The target is an HPt domain-containing protein from Rhodobacterales.

Target sequence: MIDWSQVKSLRADVGPEDFDEVVELFLEEVEEVVTRLKQDADVNELENDLHFLKGSAMNLGFSEFSALCQDGELRAAEGRGDEINLSKVVECYAVSKKAFVTDLPQVLH

Starting nanobody, numbered sequentially along the chain: QLQLVESGGGLVQAGGSMRLSCAASRNISLFYMGWHRQAPGKQRELVAKILLKTTEYADSVKGRFTISRDNTKNTVYLQMNSLKVEDTAVYYCAAKDLRTGADYWGQGTQVTVSS

The predicted pose of the binder on its target:
């Protein structure tokens, strides 16, 4: 699920001229971290990585993904990082991005 | 986590020009950067702000002030032309992190415009 009110708020804050480039910059930062979680996750960095993903993805309205990252962040902070389902995190991102890209033109109409 | 350091303030005669600089301690690409000012006895007010290509100006400075940024130097500028005595204030560099919503402020630089 995408929080489209947050997406519209972001667009109002940055302006229509800059919006596409801002979205690209956010996606680049988020995908760099997601790719690392998929291929070579570092247990010692999981709390920081999930904290970053939670905050950065919320700006794009990825509310379900951000909530999943928050749950993982709390588990990592408690020393329970091995209980985090990273495949679910990566899959949730992919679904969220697909929904965002597919529906964005229609929502901003 | 972000430090902002203003420079370039001082005394200038009315009608003159001055350029303020704001050096940031790290990359500012996803920060909304701006200049605010506070004159004696008044509230702090926005002067200008800039993101990537988008700029906004207070009505009182339009046509006289220009904000710009150089992301390779992590620096924001305010070019002030046709200065008036009422432009006298402490000028603050400000940044808002688009990722977190956090606000950062410099310590300010005094600009004094004499008649």
């Amino acid at each position: 699920m995408i929080d489209w009110s947050q997406v519209k708020s972001l667009r109002a804050d940055v302006g229509p001229e800059d919006f596409d480039e801002v979205v690209e910059l956010f996606l680049e930062e988020v995908e760099e971290v997601v790719t690392r979680l998929k291929q070579d996750a570092d247990v010692n960095e999981l709390e920081n990585d999930l904290h970053f993903l939670k905050g950065s993805a919320m700006n794009l309205g990825f509310s379900e993904f951000s909530a999943l990252c928050q749950d993982g962040e709390l588990r990592a902070a408690e020393g329970r990082g091995d209980e985090i389902n990273l495949s679910k995190v990566v899959e949730c991102y992919a679904v969220s991005k697909k929904a965002f890209v597919t529906d964005l033109p229609q929502v901003l109409h | 986590q972000l430090q902002l350091v203003e420079s370039g303030g001082g005394l200038v005669q009315a009608g003159g020009s001055m350029r303020l600089s704001c050096a940031a301690s790290r990359n500012i690409s996803l920060f909304y950067m701006g200049w605010h000012r506070q004159a004696p006895g008044k509230q702090r007010e926005l002067v200008a702000k800039i993101l990537l290509k988008t700029t906004e100006y207070a009505d009182s400075v339009k046509g006289r002030f220009t904000i710009s940024r150089d992301n390779t130097k992590n620096t924001v500028y305010l070019q002030m032309n046709s200065l008036k005595v009422e432009d006298t204030a402490v000028y603050y560099c400000a940044a808002k992190d688009l990722r977190t919503g956090a606000d950062y402020w410099g310590q300010g630089t005094q600009v004094t415009v004499s008649s």

All structures and effects on binding described here are predicted by computation, and none has been measured in the lab.

The first candidate carries R99K in CDR3 and ranks worse than the starting design. The binder's R99 forms a salt bridge with target E29, lies against target F26 and hydrogen bonds through its backbone to target N59. Lysine keeps the F26 and N59 contacts but loses the salt bridge and adds nothing in its place, which probably explains the drop.

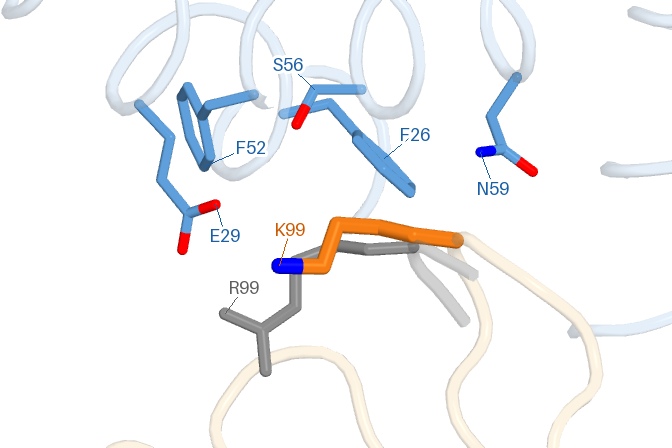
R99K, with the old side chain in gray, the new one in orange and target residues F26, E29, F52, S56 and N59 in blue. Dashes in these pictures mark polar contacts in a single prediction; some don't hold up in repeat predictions, and the text doesn't count them.

S29D, in CDR1, is predicted to stabilize the complex. Serine has no lasting contact with the target, whereas aspartate rests against target L25. No salt bridge appears, so the gain may come from the added packing more than from the charge. This candidate becomes the best design so far.

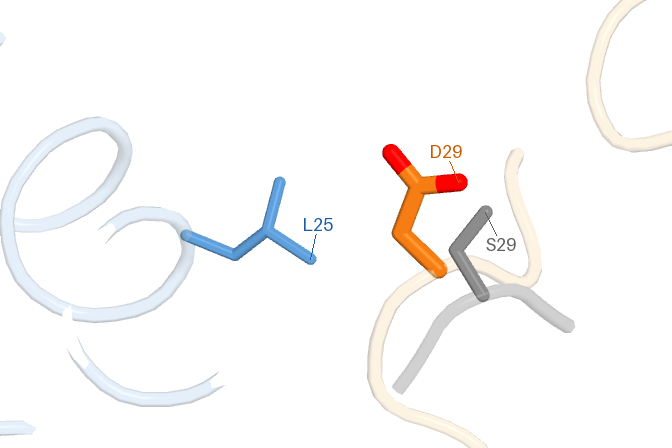
S29D beside target L25.

With F31Y/L98M added, the nanobody is expected to be a stronger binder, and both swaps are carried forward. Binder position 31 makes no stable contact with either ring. In CDR3, L98 only grazes target V14, V22, F26 and N59, while M98 settles against F26 and makes a backbone hydrogen bond to N59. The neighboring R99 gives up its own contacts with those two residues and moves onto target F52. Flexible methionine may fit here better than branched leucine, though neither swap is tested alone.

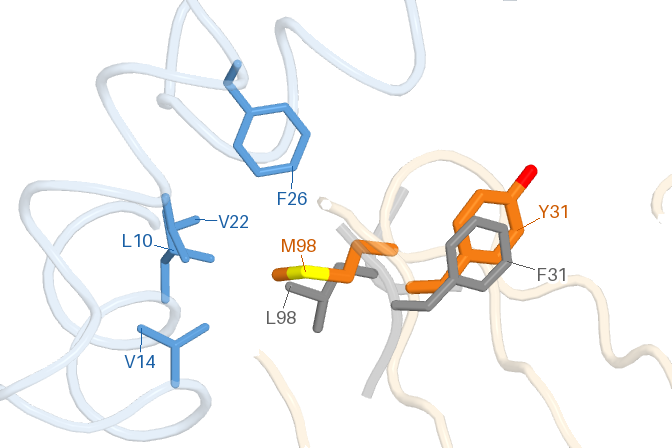
L98M and F31Y, with target L10, V14, V22 and F26.

D29G/T54V ranks far worse than the best design so far. The candidate has no reliable placement on the target, so only the old contacts offer clues. In CDR2, T54 hydrogen bonds to target D18 and to the backbone of target V14, and valine has a similar shape but no hydroxyl. Glycine removes the side chain that meets target L25. Either loss could contribute.

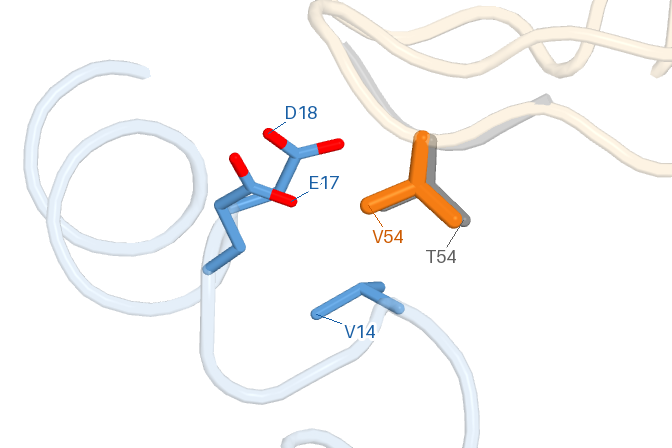
T54V near target V14, E17 and D18.

D29F/R99N is predicted to destabilize the complex severely, and the way the two chains would meet is uncertain. Asparagine is short and neutral, so it cannot reproduce the salt bridge from R99 to target E29 and may not reach target F52. Phenylalanine puts a much bulkier group next to target L25. The two effects cannot be separated.

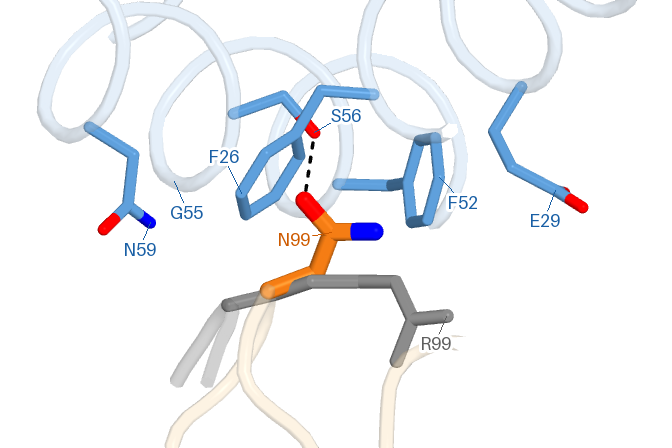
R99N among target F26, E29, F52, G55, S56 and N59.

The CDR2 swap L52I is expected to give a weaker binder. Both side chains lie against target D18 and E21, and the backbone hydrogen bond to D18 survives. Isoleucine, however, touches target V22 in place of L25, and the binder's K53 loses contact with target E17. Branching closer to the backbone seems to change how the loop sits on this helix.

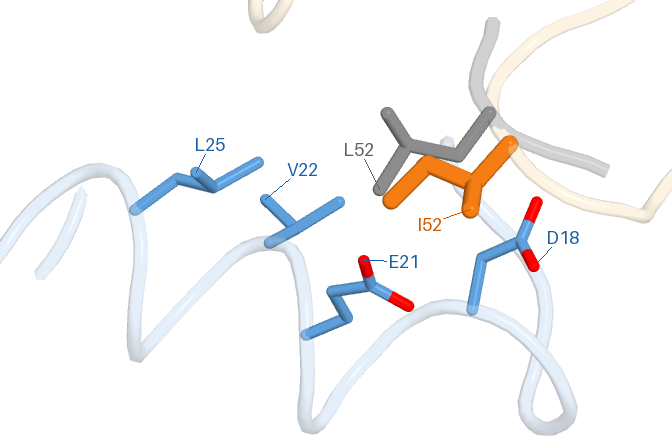
L52I with target D18, E21, V22 and L25.

The candidate with L30H/L51Y ranks far worse, and no dependable model of its complex emerges. In the best design so far, L30 covers target L25 and F26, and L51 covers target V14. These are all hydrophobic pairings, which a more polar histidine or a larger tyrosine could plausibly disturb.

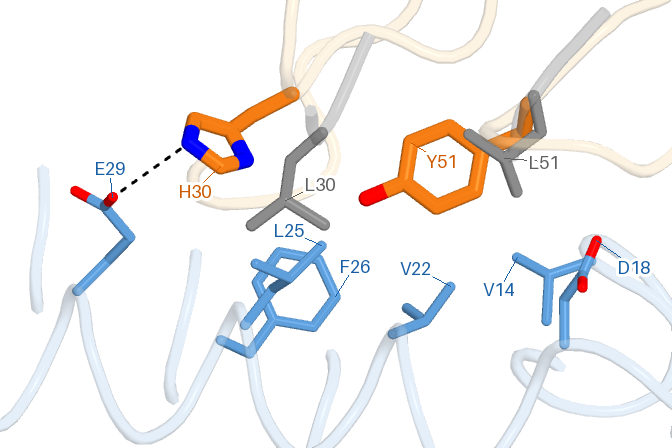
L30H and L51Y, with target V14, D18, V22, L25, F26 and E29.

L52I/T54S is expected to be a much weaker binder. I52 again trades target L25 for V22. S54 keeps the backbone hydrogen bond to target D18, but lacks threonine's further bonds to D18 and to the backbone of target V14. CDR3 also adjusts: M98 reaches target V22, and R99 leaves target F52 for F26 and N59. The drop is larger than with L52I alone, which suggests that a hydroxyl at position 54 is not enough. Threonine's methyl group may help hold it in the right orientation.

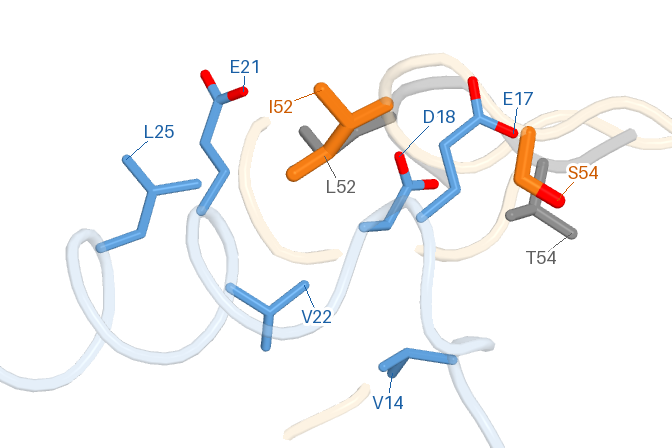
L52I and T54S, with target V14, E17, D18, E21, V22 and L25.

On its own, L30W is predicted to destabilize the complex greatly. Leucine fits against target L25 and F26, while the tryptophan candidate cannot be placed with confidence. Since tryptophan is also hydrophobic, the likely problem is the size and shape of its rigid double ring.

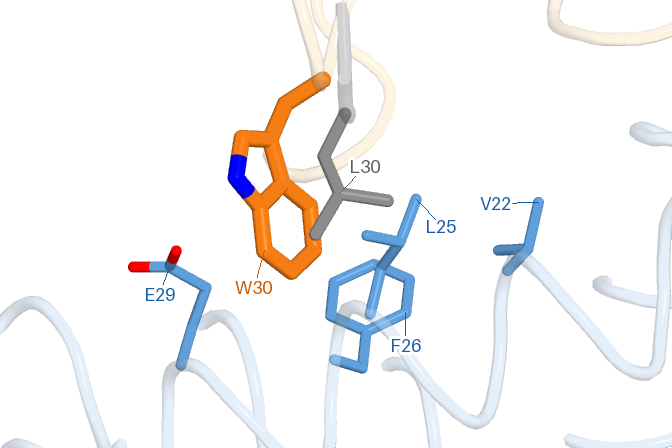
L30W next to target V22, L25, F26 and E29.

K53N/R99Q ranks far worse, and its binding geometry is unresolved. Before the swaps, K53 leans on target E17 and makes a backbone hydrogen bond to target D18, while R99 pairs with target E29 and lies on F52. Removing two positive charges opposite such an acidic surface is a plausible cause, but there are no trustworthy new contacts to confirm it.

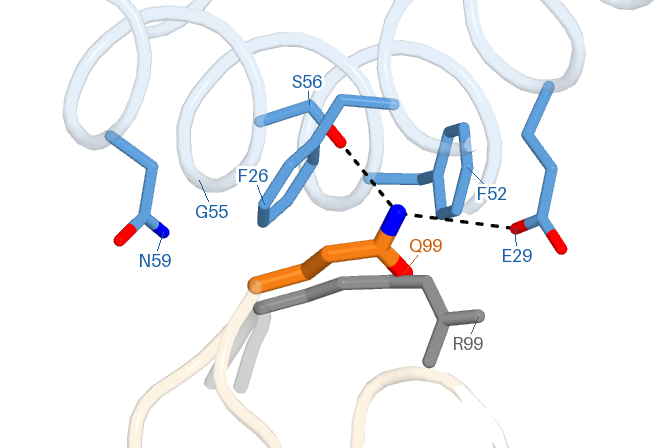
R99Q with target F26, E29, F52, G55, S56 and N59.

With L52K/R99Q, the nanobody is expected to be a far weaker binder. It shifts on the target, and K52 forms salt bridges with target E24 and E28 while its backbone hydrogen bond moves from target D18 to E21. Q99 has no salt bridge to target E29, and instead touches F26 and hydrogen bonds to S56 and N59.

Elsewhere, the binder's L30 gains target E29 and F52, but its D29, L51 and K53 come away from target L25, V14 and E17, respectively. Binder D29 also ends up near the like charge of target E29. The new salt bridges apparently do not make up for the displaced loops.

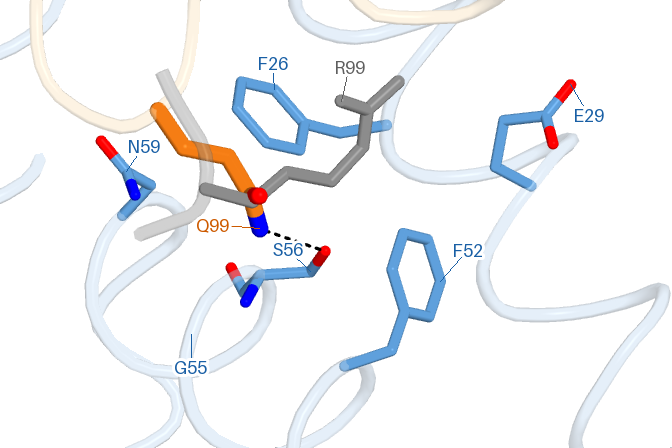
The R99Q swap, shown with target F26, E29, F52, G55, S56 and N59.

L30I/R99A is predicted to destabilize the complex by a large margin. I30 keeps target L25 and F26 and adds F52, and the binder's T100 picks up target H51. A99 still touches F52, but it loses the salt bridge to target E29 and offers no polar group in exchange. That loss may outweigh the extra packing, although the change of shape at position 30 could also matter.

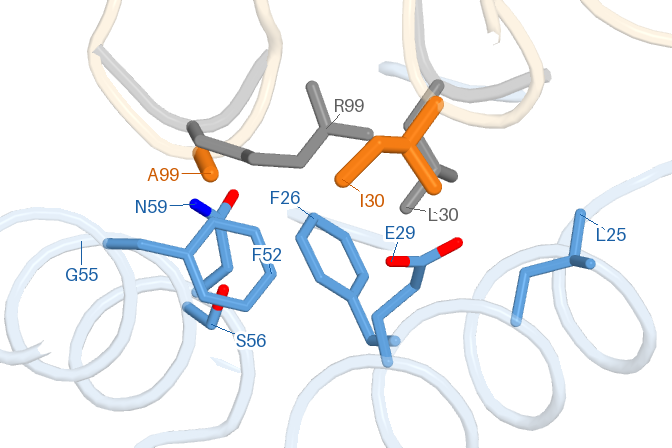
R99A and L30I, with target L25, F26, E29, F52, G55, S56 and N59.

L51I/R99S ranks about level with the best design so far and is not carried forward. I51 covers target V14 as leucine does. S99 loses the salt bridge to target E29, but stays on F52 and hydrogen bonds to S56. In addition, the binder's K53 gains a salt bridge to target D18, L52 reaches target V22, and T100 meets target H51. The E29 salt bridge therefore seems replaceable when other contacts compensate.

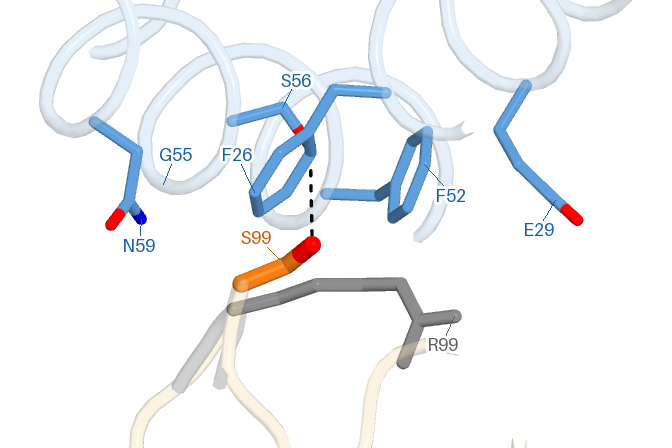
R99S among target F26, E29, F52, G55, S56 and N59.

Y32W/D103N is expected to be a stronger binder and becomes the best design so far. In CDR1, W32 only brushes target D13 and V14, just as tyrosine does. In CDR3, position 103 has no persistent contact with the target before or after. The contacts do not explain the gain, and it cannot be assigned to either swap.

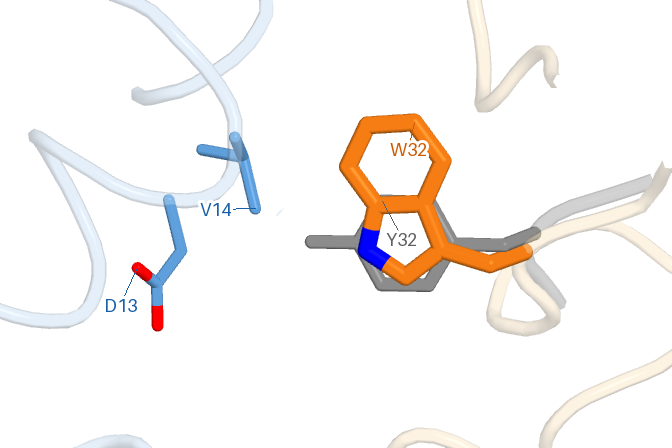
Y32W near target D13 and V14.

D29R/L30N ranks far worse than that design. R29 stays against target L25 and adds a salt bridge to target E28. N30 hydrogen bonds to target E29, but gives up leucine's packing against L25 and F26. In CDR3, the backbone hydrogen bond to target N59 passes from M98 to R99, while M98 gains target V22 and R99 gains target F26. A reasonable reading is that the new polar contacts are worth less than the hydrophobic contact lost at position 30, though the swaps are only seen together.

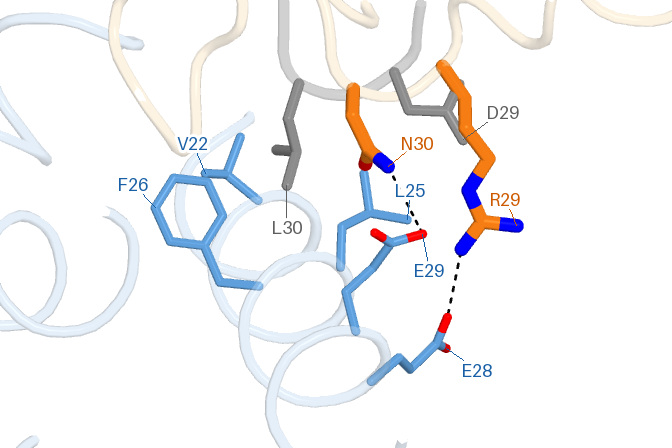
L30N and D29R, with target V22, L25, F26, E28 and E29.

T54W/M98H is predicted to destabilize the complex sharply, leaving no convincing bound arrangement. T54 sits against target V14 and hydrogen bonds to its backbone and to target D18, a close fit that tryptophan probably cannot match. Histidine replaces the flexible, nonpolar methionine on target F26 with a rigid, polar ring. Either swap, or both, could be responsible.

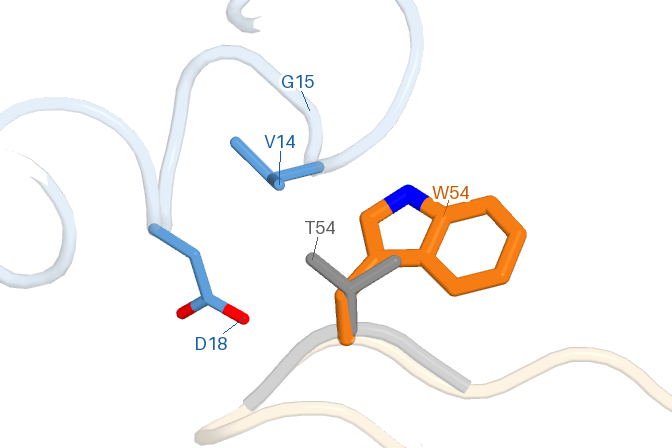
T54W, laid onto the earlier design's pose, with target V14, G15 and D18.

The best design overall carries S29D/F31Y/Y32W/L98M/D103N. It ranks far better than the starting nanobody, and its interface is predicted with confidence.

Final sequence: QLQLVESGGGLVQAGGSMRLSCAASRNIDLYWMGWHRQAPGKQRELVAKILLKTTEYADSVKGRFTISRDNTKNTVYLQMNSLKVEDTAVYYCAAKDMRTGANYWGQGTQVTVSS

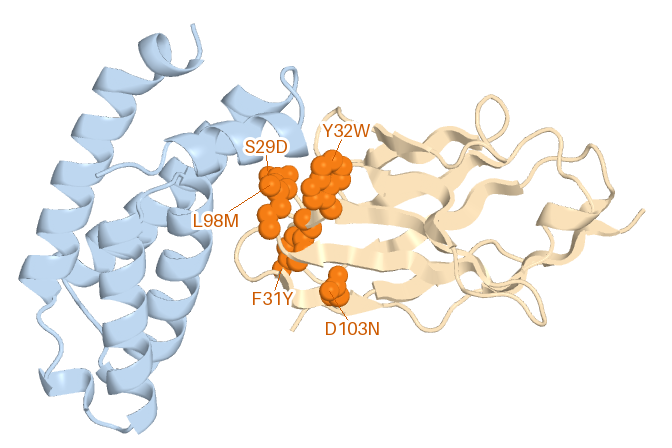
The whole final complex, with the target in pale blue, the binder in pale orange and the side chains that differ from the start as orange spheres.

Against this target, the predictions favor a binder that covers V14, L25 and F26 with medium-sized nonpolar side chains and hydrogen bonds to D18. On the binder, that means leucine at 30 and 52, leucine or perhaps isoleucine at 51, and methionine at 98, whose backbone also bonds to target N59. The backbone of binder residues 52 to 54 holds target D18, with threonine preferred at 54 for its additional hydrogen bonds.

Around this core, the favored design pairs K53 with target E21 and R99 with target E29, and rests D29 on target L25. Arginine at 99 does better than lysine, although serine is tolerated alongside L51I. Y31, W32 and N103 arrive in favorable pairs of swaps but have no clear contact role.

The predictions disfavor tryptophan at binder position 30 and isoleucine at 52. Candidates that put a polar residue at 30 or replace T54 also fare poorly, though always with a second swap present. New salt bridges do not rescue candidates that lose the hydrophobic packing or shift the loops out of place.